The target is a (2Fe-2S) ferredoxin domain-containing protein from Actinomycetes.

Target sequence: MAATPNAGLPCRIVVCRDCCCGTRKIRGVDHAAQTERLREAAPVRVSDCLDVCDQANVIVVQPSAEGRAAGGRPVWLGLVNDPAATEDVVSWVRAGGPGVAPVPEILDLYVFSPHKKRAAGGS

Starting minibinder sequence: NNLPRSSPPFIKYFSLGMRIYKRMNDTLEYSKDLDEIEKAAEKIEKYLKKLKKEGGKVSDELADFADFLLMENEIMRRIVEERKRLANQ

Predicted structure:
């Protein structure tokens, strides 16, 4: 594995497209164009409901085998509704993604915690 | 220095400000989780303070733009506070 540290799983991108909440065609978003642009950087899987509809449009970036070995974990991005954010995801994934390249500072504004946020009740 | 609006540094910081403005509007319009909106407002405020400092080195207009965005972010916080209050009635 010296020449290619891991010929296994690449970074993968999951897009939510069939979610009952937050899928009312948020204005100004060409979802097909977004999906195809993301595919230029990594394999994209279209997923049904991710149970985070209040953050639509949601994109999850999954680490490569190299990224996971380096401690990288899936990064959940919410309200990804502008083309510049899509370009930031593409650039980040091309740089190696989670565990290999840091989340760009501007893209960090889009990061959320789906389970921790949902488990934190009260106020 | 007050670099012209056509200069690359000005365009860079102005574009970042416009992205943040769109994010604020999208957050307020589409997010249904009031606690998440509050967390977003905190992150945005920190970023806007940096934008004011760095953008202000390029142009006073960019510092003014960052101040406008900080005001808009504070308005978002007040809207969320009111929505929380009404939800508890």

Every binding outcome here is computed from predicted structures, and neither the structures nor the outcomes are measured.

## Trial 1: R19K

Problem: How would R19K, in helix 1, change the binder's engagement with the target?

Solution: It greatly weakens predicted engagement. R19 forms salt bridges with target D82 and D88, rests against A84 and I106, and hydrogen-bonds to Y110. The variant cannot be placed reliably on the target. Lysine keeps the charge, so arginine's reach and branched hydrogen-bonding tip probably matter. The starting design remains the parent, the best so far.

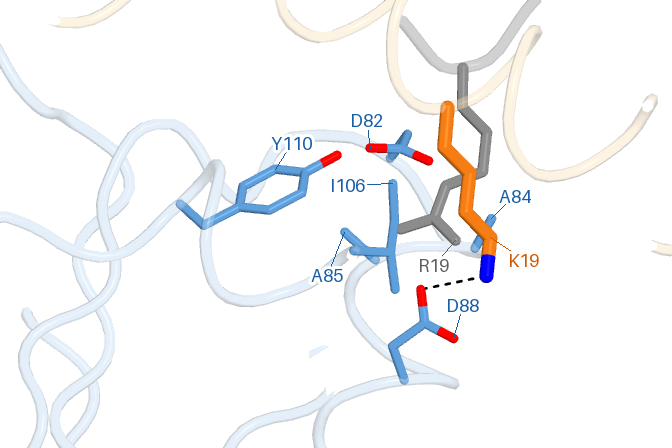
R19K is shown with the old side chain gray, the new one orange, and target residues, including D82, D88, I106 and Y110, blue. Here and below, any dashes link polar atoms that lie close in one sampled model; the text counts only contacts that most of the models share.

## Trial 2: L16H, R23E, E36Q

Problem: Would you expect L16H, R23E and E36Q together to destabilise the complex?

Solution: Yes, it is likely destabilised. In the parent, L16 touches target I106, R23 lies against target L79, L109 and Y110, and E36 grazes target Q55 and F112. The variant has no dependable pose. Polar or acidic groups may suit these hydrophobic surfaces poorly, but no single mutation can be blamed.

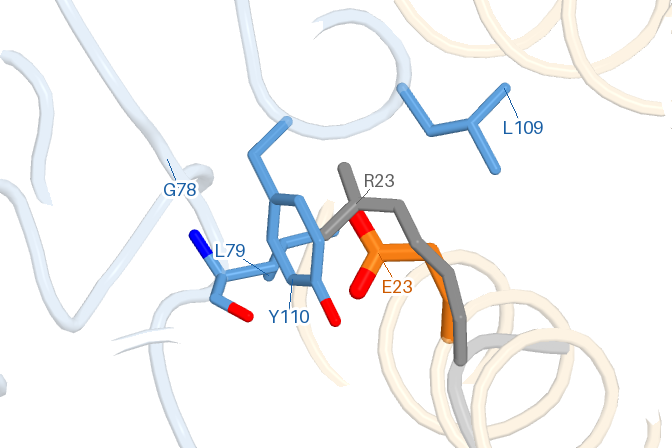
R23E is shown with target G78, L79, L109 and Y110.

## Trial 3: D35W

Problem: Is the D35W variant, altered in helix 2, expected to keep, gain or lose binding?

Solution: It is likely to keep it. D35 has no stable partner, and tryptophan only brushes target K116, suggesting a peripheral position. Binder K22 and Y30 gain contacts with target N81 and L79, respectively, without clear benefit. The parent stays.

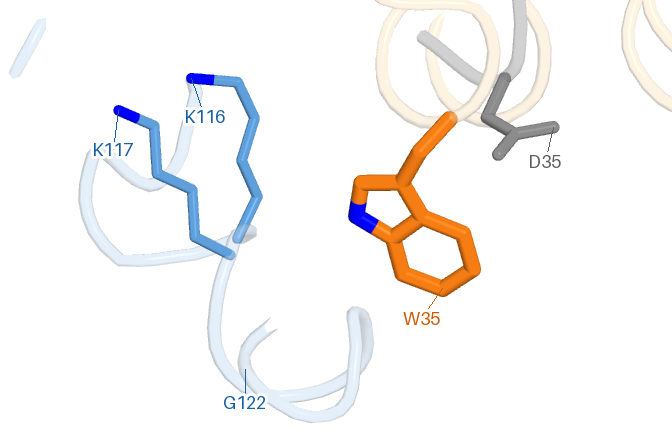
D35W is shown with target K116, K117 and G122.

## Trial 4: E29A, D33E, D35E

Problem: Is it true that E29A, D33E and D35E would leave binding unaffected?

Solution: Yes, predicted binding is essentially unaffected. Binder positions 29 and 35 make no lasting contact before or after. In the loop, E33 gains a salt bridge to target K117 but, like D33, sits near the negative target D54, which may limit any benefit. These mutations are not kept.

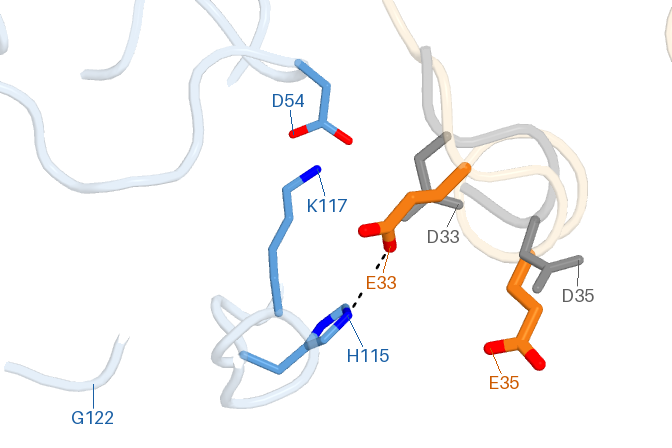
D33E and D35E are shown with target D54, H115, K117 and G122.

## Trial 5: A40K

Problem: How does A40K, in helix 2, change binding?

Solution: It boosts predicted binding. A40 makes no consistent contact, whereas the longer lysine just reaches target Q55 and L79. Binder K43 meanwhile loses its packing against target L109. Extra reach may help, though such light contacts hardly explain the gain. A40K joins the parent.

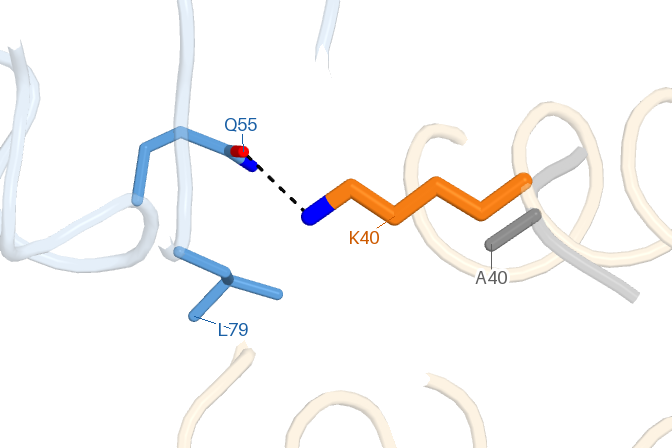
A40K is shown with target Q55 and L79.

## Trial 6: R23A, Y30L, K39R

Problem: What would you expect if R23A, Y30L and K39R were applied to the parent?

Solution: Expect weaker binding. Alanine gives up R23's packing against target L79, L109 and Y110 and its hydrogen bonds to the target backbone. L30 preserves tyrosine's contacts with target I26 and L79, while position 39 stays off the interface. R23A is the likeliest cause, although it is not tested alone.

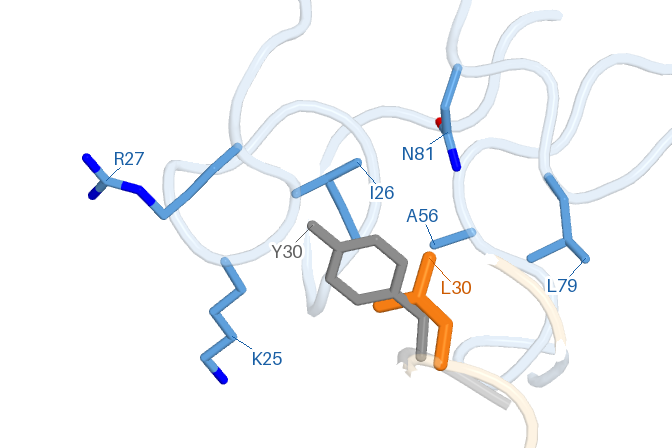
Y30L is shown with nearby target residues, including I26, R27 and L79.

## Trial 7: S31Y

Problem: How would S31Y, in the loop after helix 1, change engagement?

Solution: It weakens modelled engagement. Serine only skims target D54, Q55 and L79. Tyrosine presses against Q55 and L79 and hydrogen-bonds to Q55, but binder E29 loses its salt bridge to target R27, and Y30 leaves target I26. The large ring seems to win its contacts at its neighbours' expense.

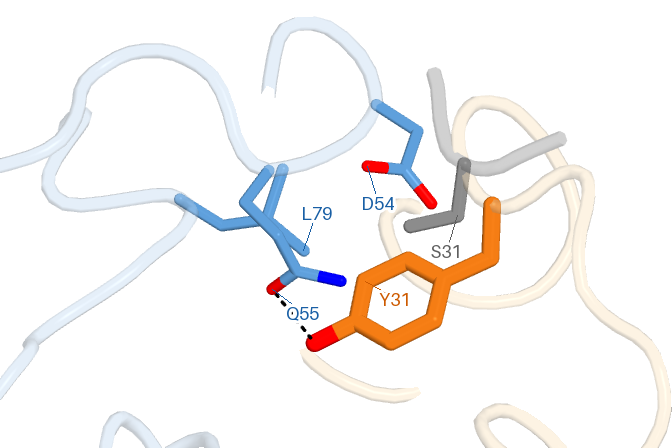
S31Y is shown with target D54, Q55 and L79.

## Trial 8: K40Y

Problem: Would you expect K40Y to destabilise the complex?

Solution: Yes, it is likely destabilised. Lysine's light contacts with target Q55 and L79 give way to a glancing one with L109. Binder R23 also loses its hydrogen bond to the target G78 backbone, and E29 its salt bridge to target R27. A flexible, positive chain may fit here better than a rigid ring.

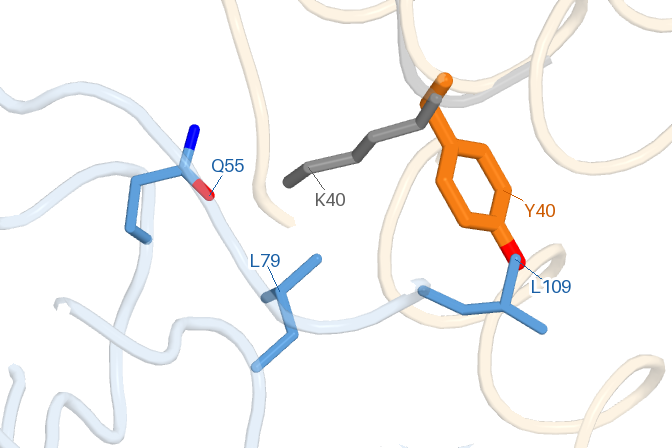
K40Y is shown with target Q55, L79 and L109.

## Trial 9: I20R, E29D, D33Q

Problem: Should a variant carrying I20R, E29D and D33Q keep, gain or lose binding?

Solution: It is likely to lose binding, by a wide margin. In the parent, I20 rests on target I106, while E29 and D33 form salt bridges with target R27 and K116, respectively. No trustworthy pose emerges for the variant. A long, charged arginine beside a hydrophobic patch is a plausible cause, but disturbed salt bridges could contribute.

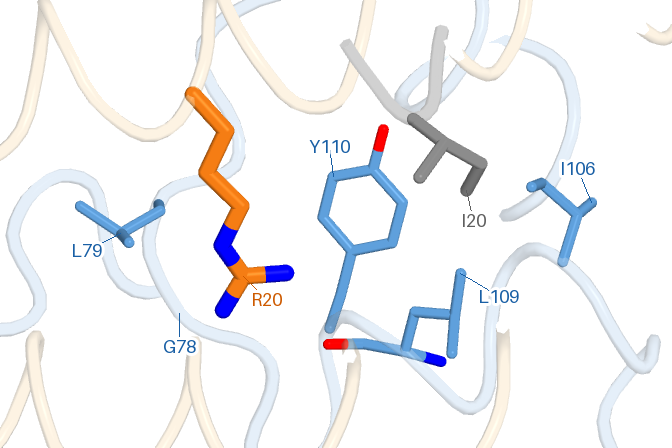
I20R, laid onto the parent's pose, is shown with target G78, L79, I106, L109 and Y110.

## Trial 10: R23L

Problem: Is it true that R23L, in helix 1, would leave binding unaffected?

Solution: No, predicted binding rises sharply. Leucine gives up arginine's hydrogen bonds to the backbone of target G78 and L109 but still nestles against L79, L109 and Y110. It probably covers this hydrophobic patch without the cost of burying a charge. Binder K22 and D26 gain contacts with target N81, and S31 hydrogen-bonds to target Q55, although R19 loses its salt bridge to target D82. R23L is carried forward.

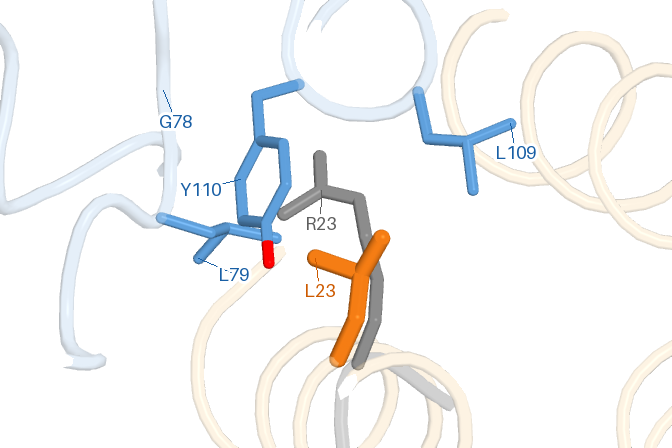
R23L is shown with target G78, L79, L109 and Y110.

## Trial 11: L23G

Problem: Briefly, how does L23G change binding?

Solution: It erodes predicted binding. Glycine loses leucine's contacts with target L79, L109 and Y110, and binder I44 also parts from target L109. Being uncharged is apparently not enough here: the patch seems to need a side chain to cover it. Glycine may also loosen the helix.

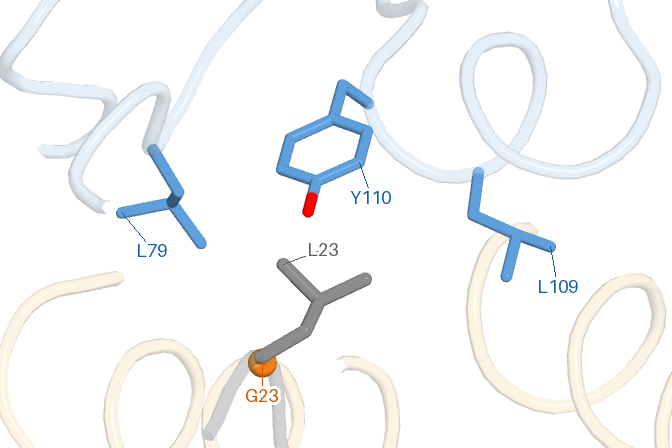
L23G is shown with target L79, L109 and Y110.

## Trial 12: T27V

Problem: What would you expect if T27V were made in helix 1?

Solution: Expect roughly unchanged binding. Replacing threonine's hydroxyl with a methyl firms up a faint contact with target L79, but binder S31 loses its hydrogen bond to target Q55. The effects may cancel, and the parent keeps T27.

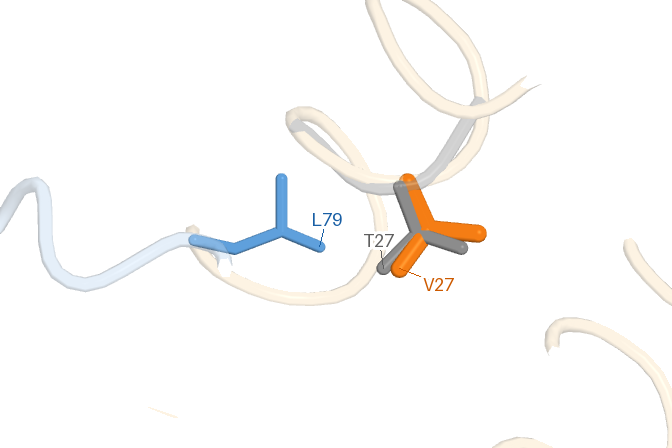
T27V is shown with target L79.

## Trial 13: S6D

Problem: How would S6D, in the binder's N-terminal loop, change engagement?

Solution: It leaves predicted engagement about the same. Neither residue makes a persistent target contact, so the added charge presumably has little to act on. The parent stays.

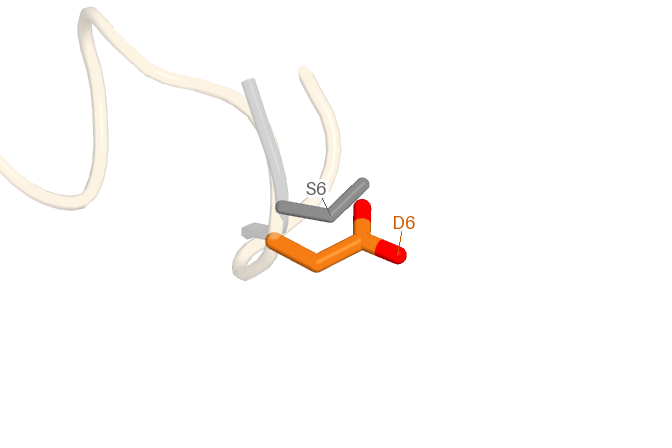
S6D is shown with no target residue close enough to be drawn.

## Trial 14: T27W

Problem: Would you expect T27W to destabilise the complex?

Solution: Yes, it is likely destabilised. Where threonine grazes target L79, tryptophan leans on both L79 and Q55. Some contacts form elsewhere, but binder D33, K40 and K43 lose backbone-mediated hydrogen bonds to target D54, L109 and D108, respectively. Since valine is tolerated, bulk is a likelier problem than hydrophobicity.

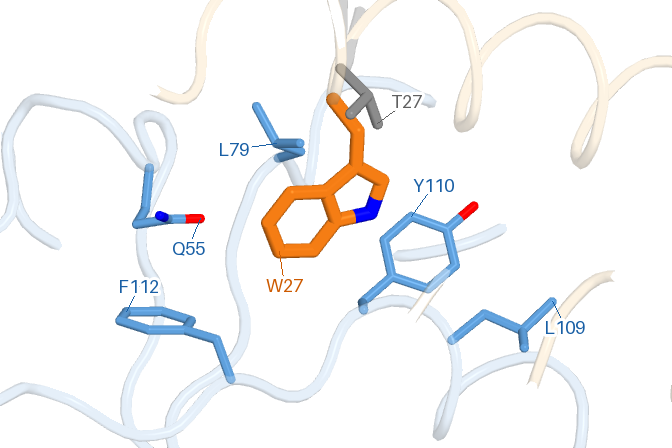
T27W is shown with target Q55, L79, L109, Y110 and F112.

## Trial 15: K32N

Problem: Is the loop variant K32N expected to keep, gain or lose binding?

Solution: It is likely to keep it. Lysine lies against target D54, which the shorter asparagine scarcely reaches, so this side-chain contact appears to contribute little. The parent retains K32.

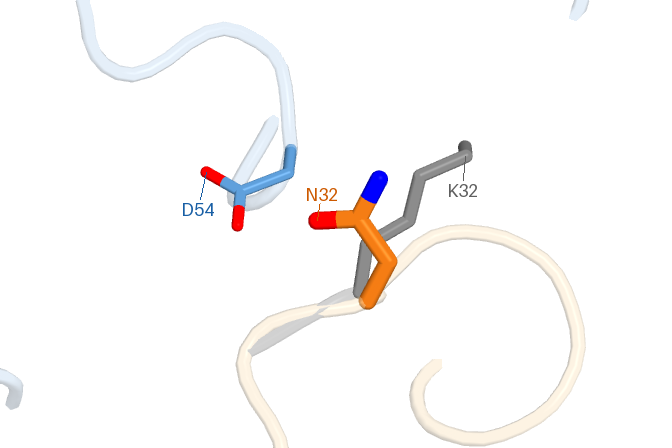
K32N is shown with target D54.

## Trial 16: Y30V

Problem: Is it true that Y30V, in helix 1, would leave binding unaffected?

Solution: Yes, modelled binding is essentially unaffected. Valine loses tyrosine's hydrogen bond to the target R27 backbone, keeps contact with I26 and L79, and adds D54 and Q55. Binder K32 and D33 lose contacts with target D54. The ring seems dispensable if hydrophobic packing survives, but Y30 stays in the parent.

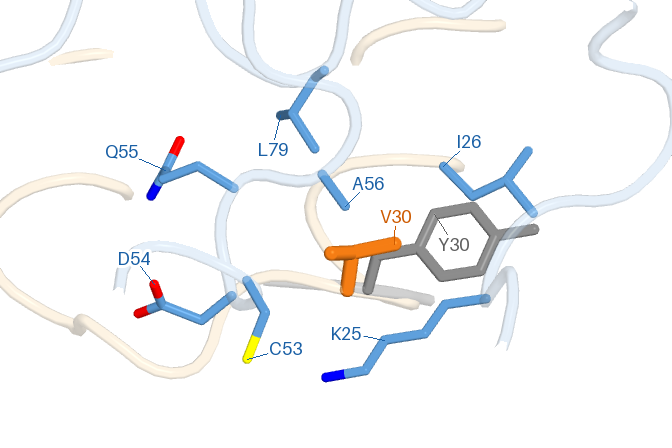
Y30V is shown with nearby target residues, including I26, D54, Q55 and L79.

## Trial 17: I20T, I37D, I75K

Problem: In short, how do I20T, I37D and I75K, one in each of helices 1 to 3, change binding?

Solution: They boost predicted binding. T20 touches target I106 and L109 more lightly than isoleucine does, D37 newly brushes target Q55, and position 75 remains out of contact. Binder S31 and K40 now rest on target L79, and the K32 backbone bonds to that of target D54, while K22 and D26 let go of target N81. The binder may settle differently, but the contacts offer no clear explanation and no mutation can be credited alone. All three are kept.

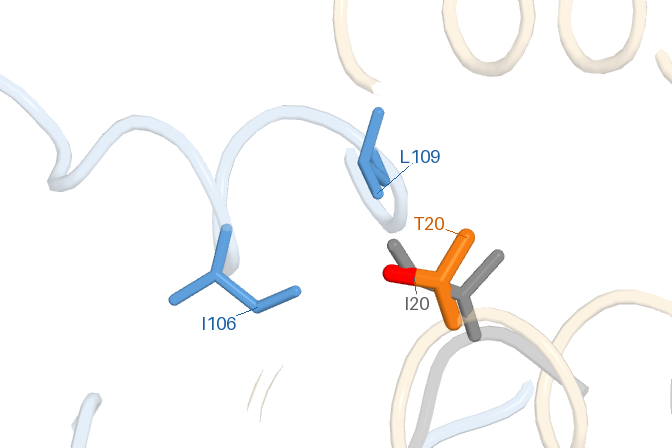
I20T is shown with target I106 and L109.

## What this target wants

The best design carries I20T, R23L, I37D, A40K and I75K. Its interface is confidently modelled, and its predicted binding is far better than that of the start.

Final sequence: NNLPRSSPPFIKYFSLGMRTYKLMNDTLEYSKDLDEDEKKAEKIEKYLKKLKKEGGKVSDELADFADFLLMENEKMRRIVEERKRLANQ

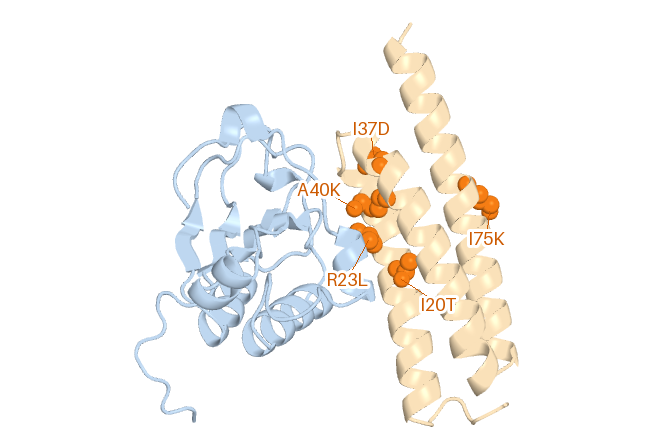
The whole final complex is shown with the target pale blue, the binder pale orange, and side chains that differ from the start as orange spheres.

The predictions favour a medium-sized hydrophobic side chain, here leucine, at binder position 23, covering target L79, L109 and Y110. They favour arginine over lysine at 19, beside target D88, A84 and I106, and lysine over alanine or tyrosine at 40, near target L79 and the L109 backbone.

Around these, binder L16, I44 and Y47 cover the target's I106 and L109 surface, while K43 and K50 pair with target D108 and E105, respectively. None is mutated alone, so their importance is inferred from the structure. Binder position 30 accepts tyrosine or valine against target I26, and position 20 accommodates isoleucine or, with accompanying mutations, threonine. The single changes at 6, 32 and 35 matter little.

The predictions disfavour stripping away the side chain at 23 and placing large rings at 27, 31 or 40. Less certainly, since these come in combinations, they disfavour glutamate at 23 and arginine at 20. Overall, they favour covering the target's hydrophobic patch, with positive charges at its acidic rim and side chains compact enough to leave neighbouring contacts intact.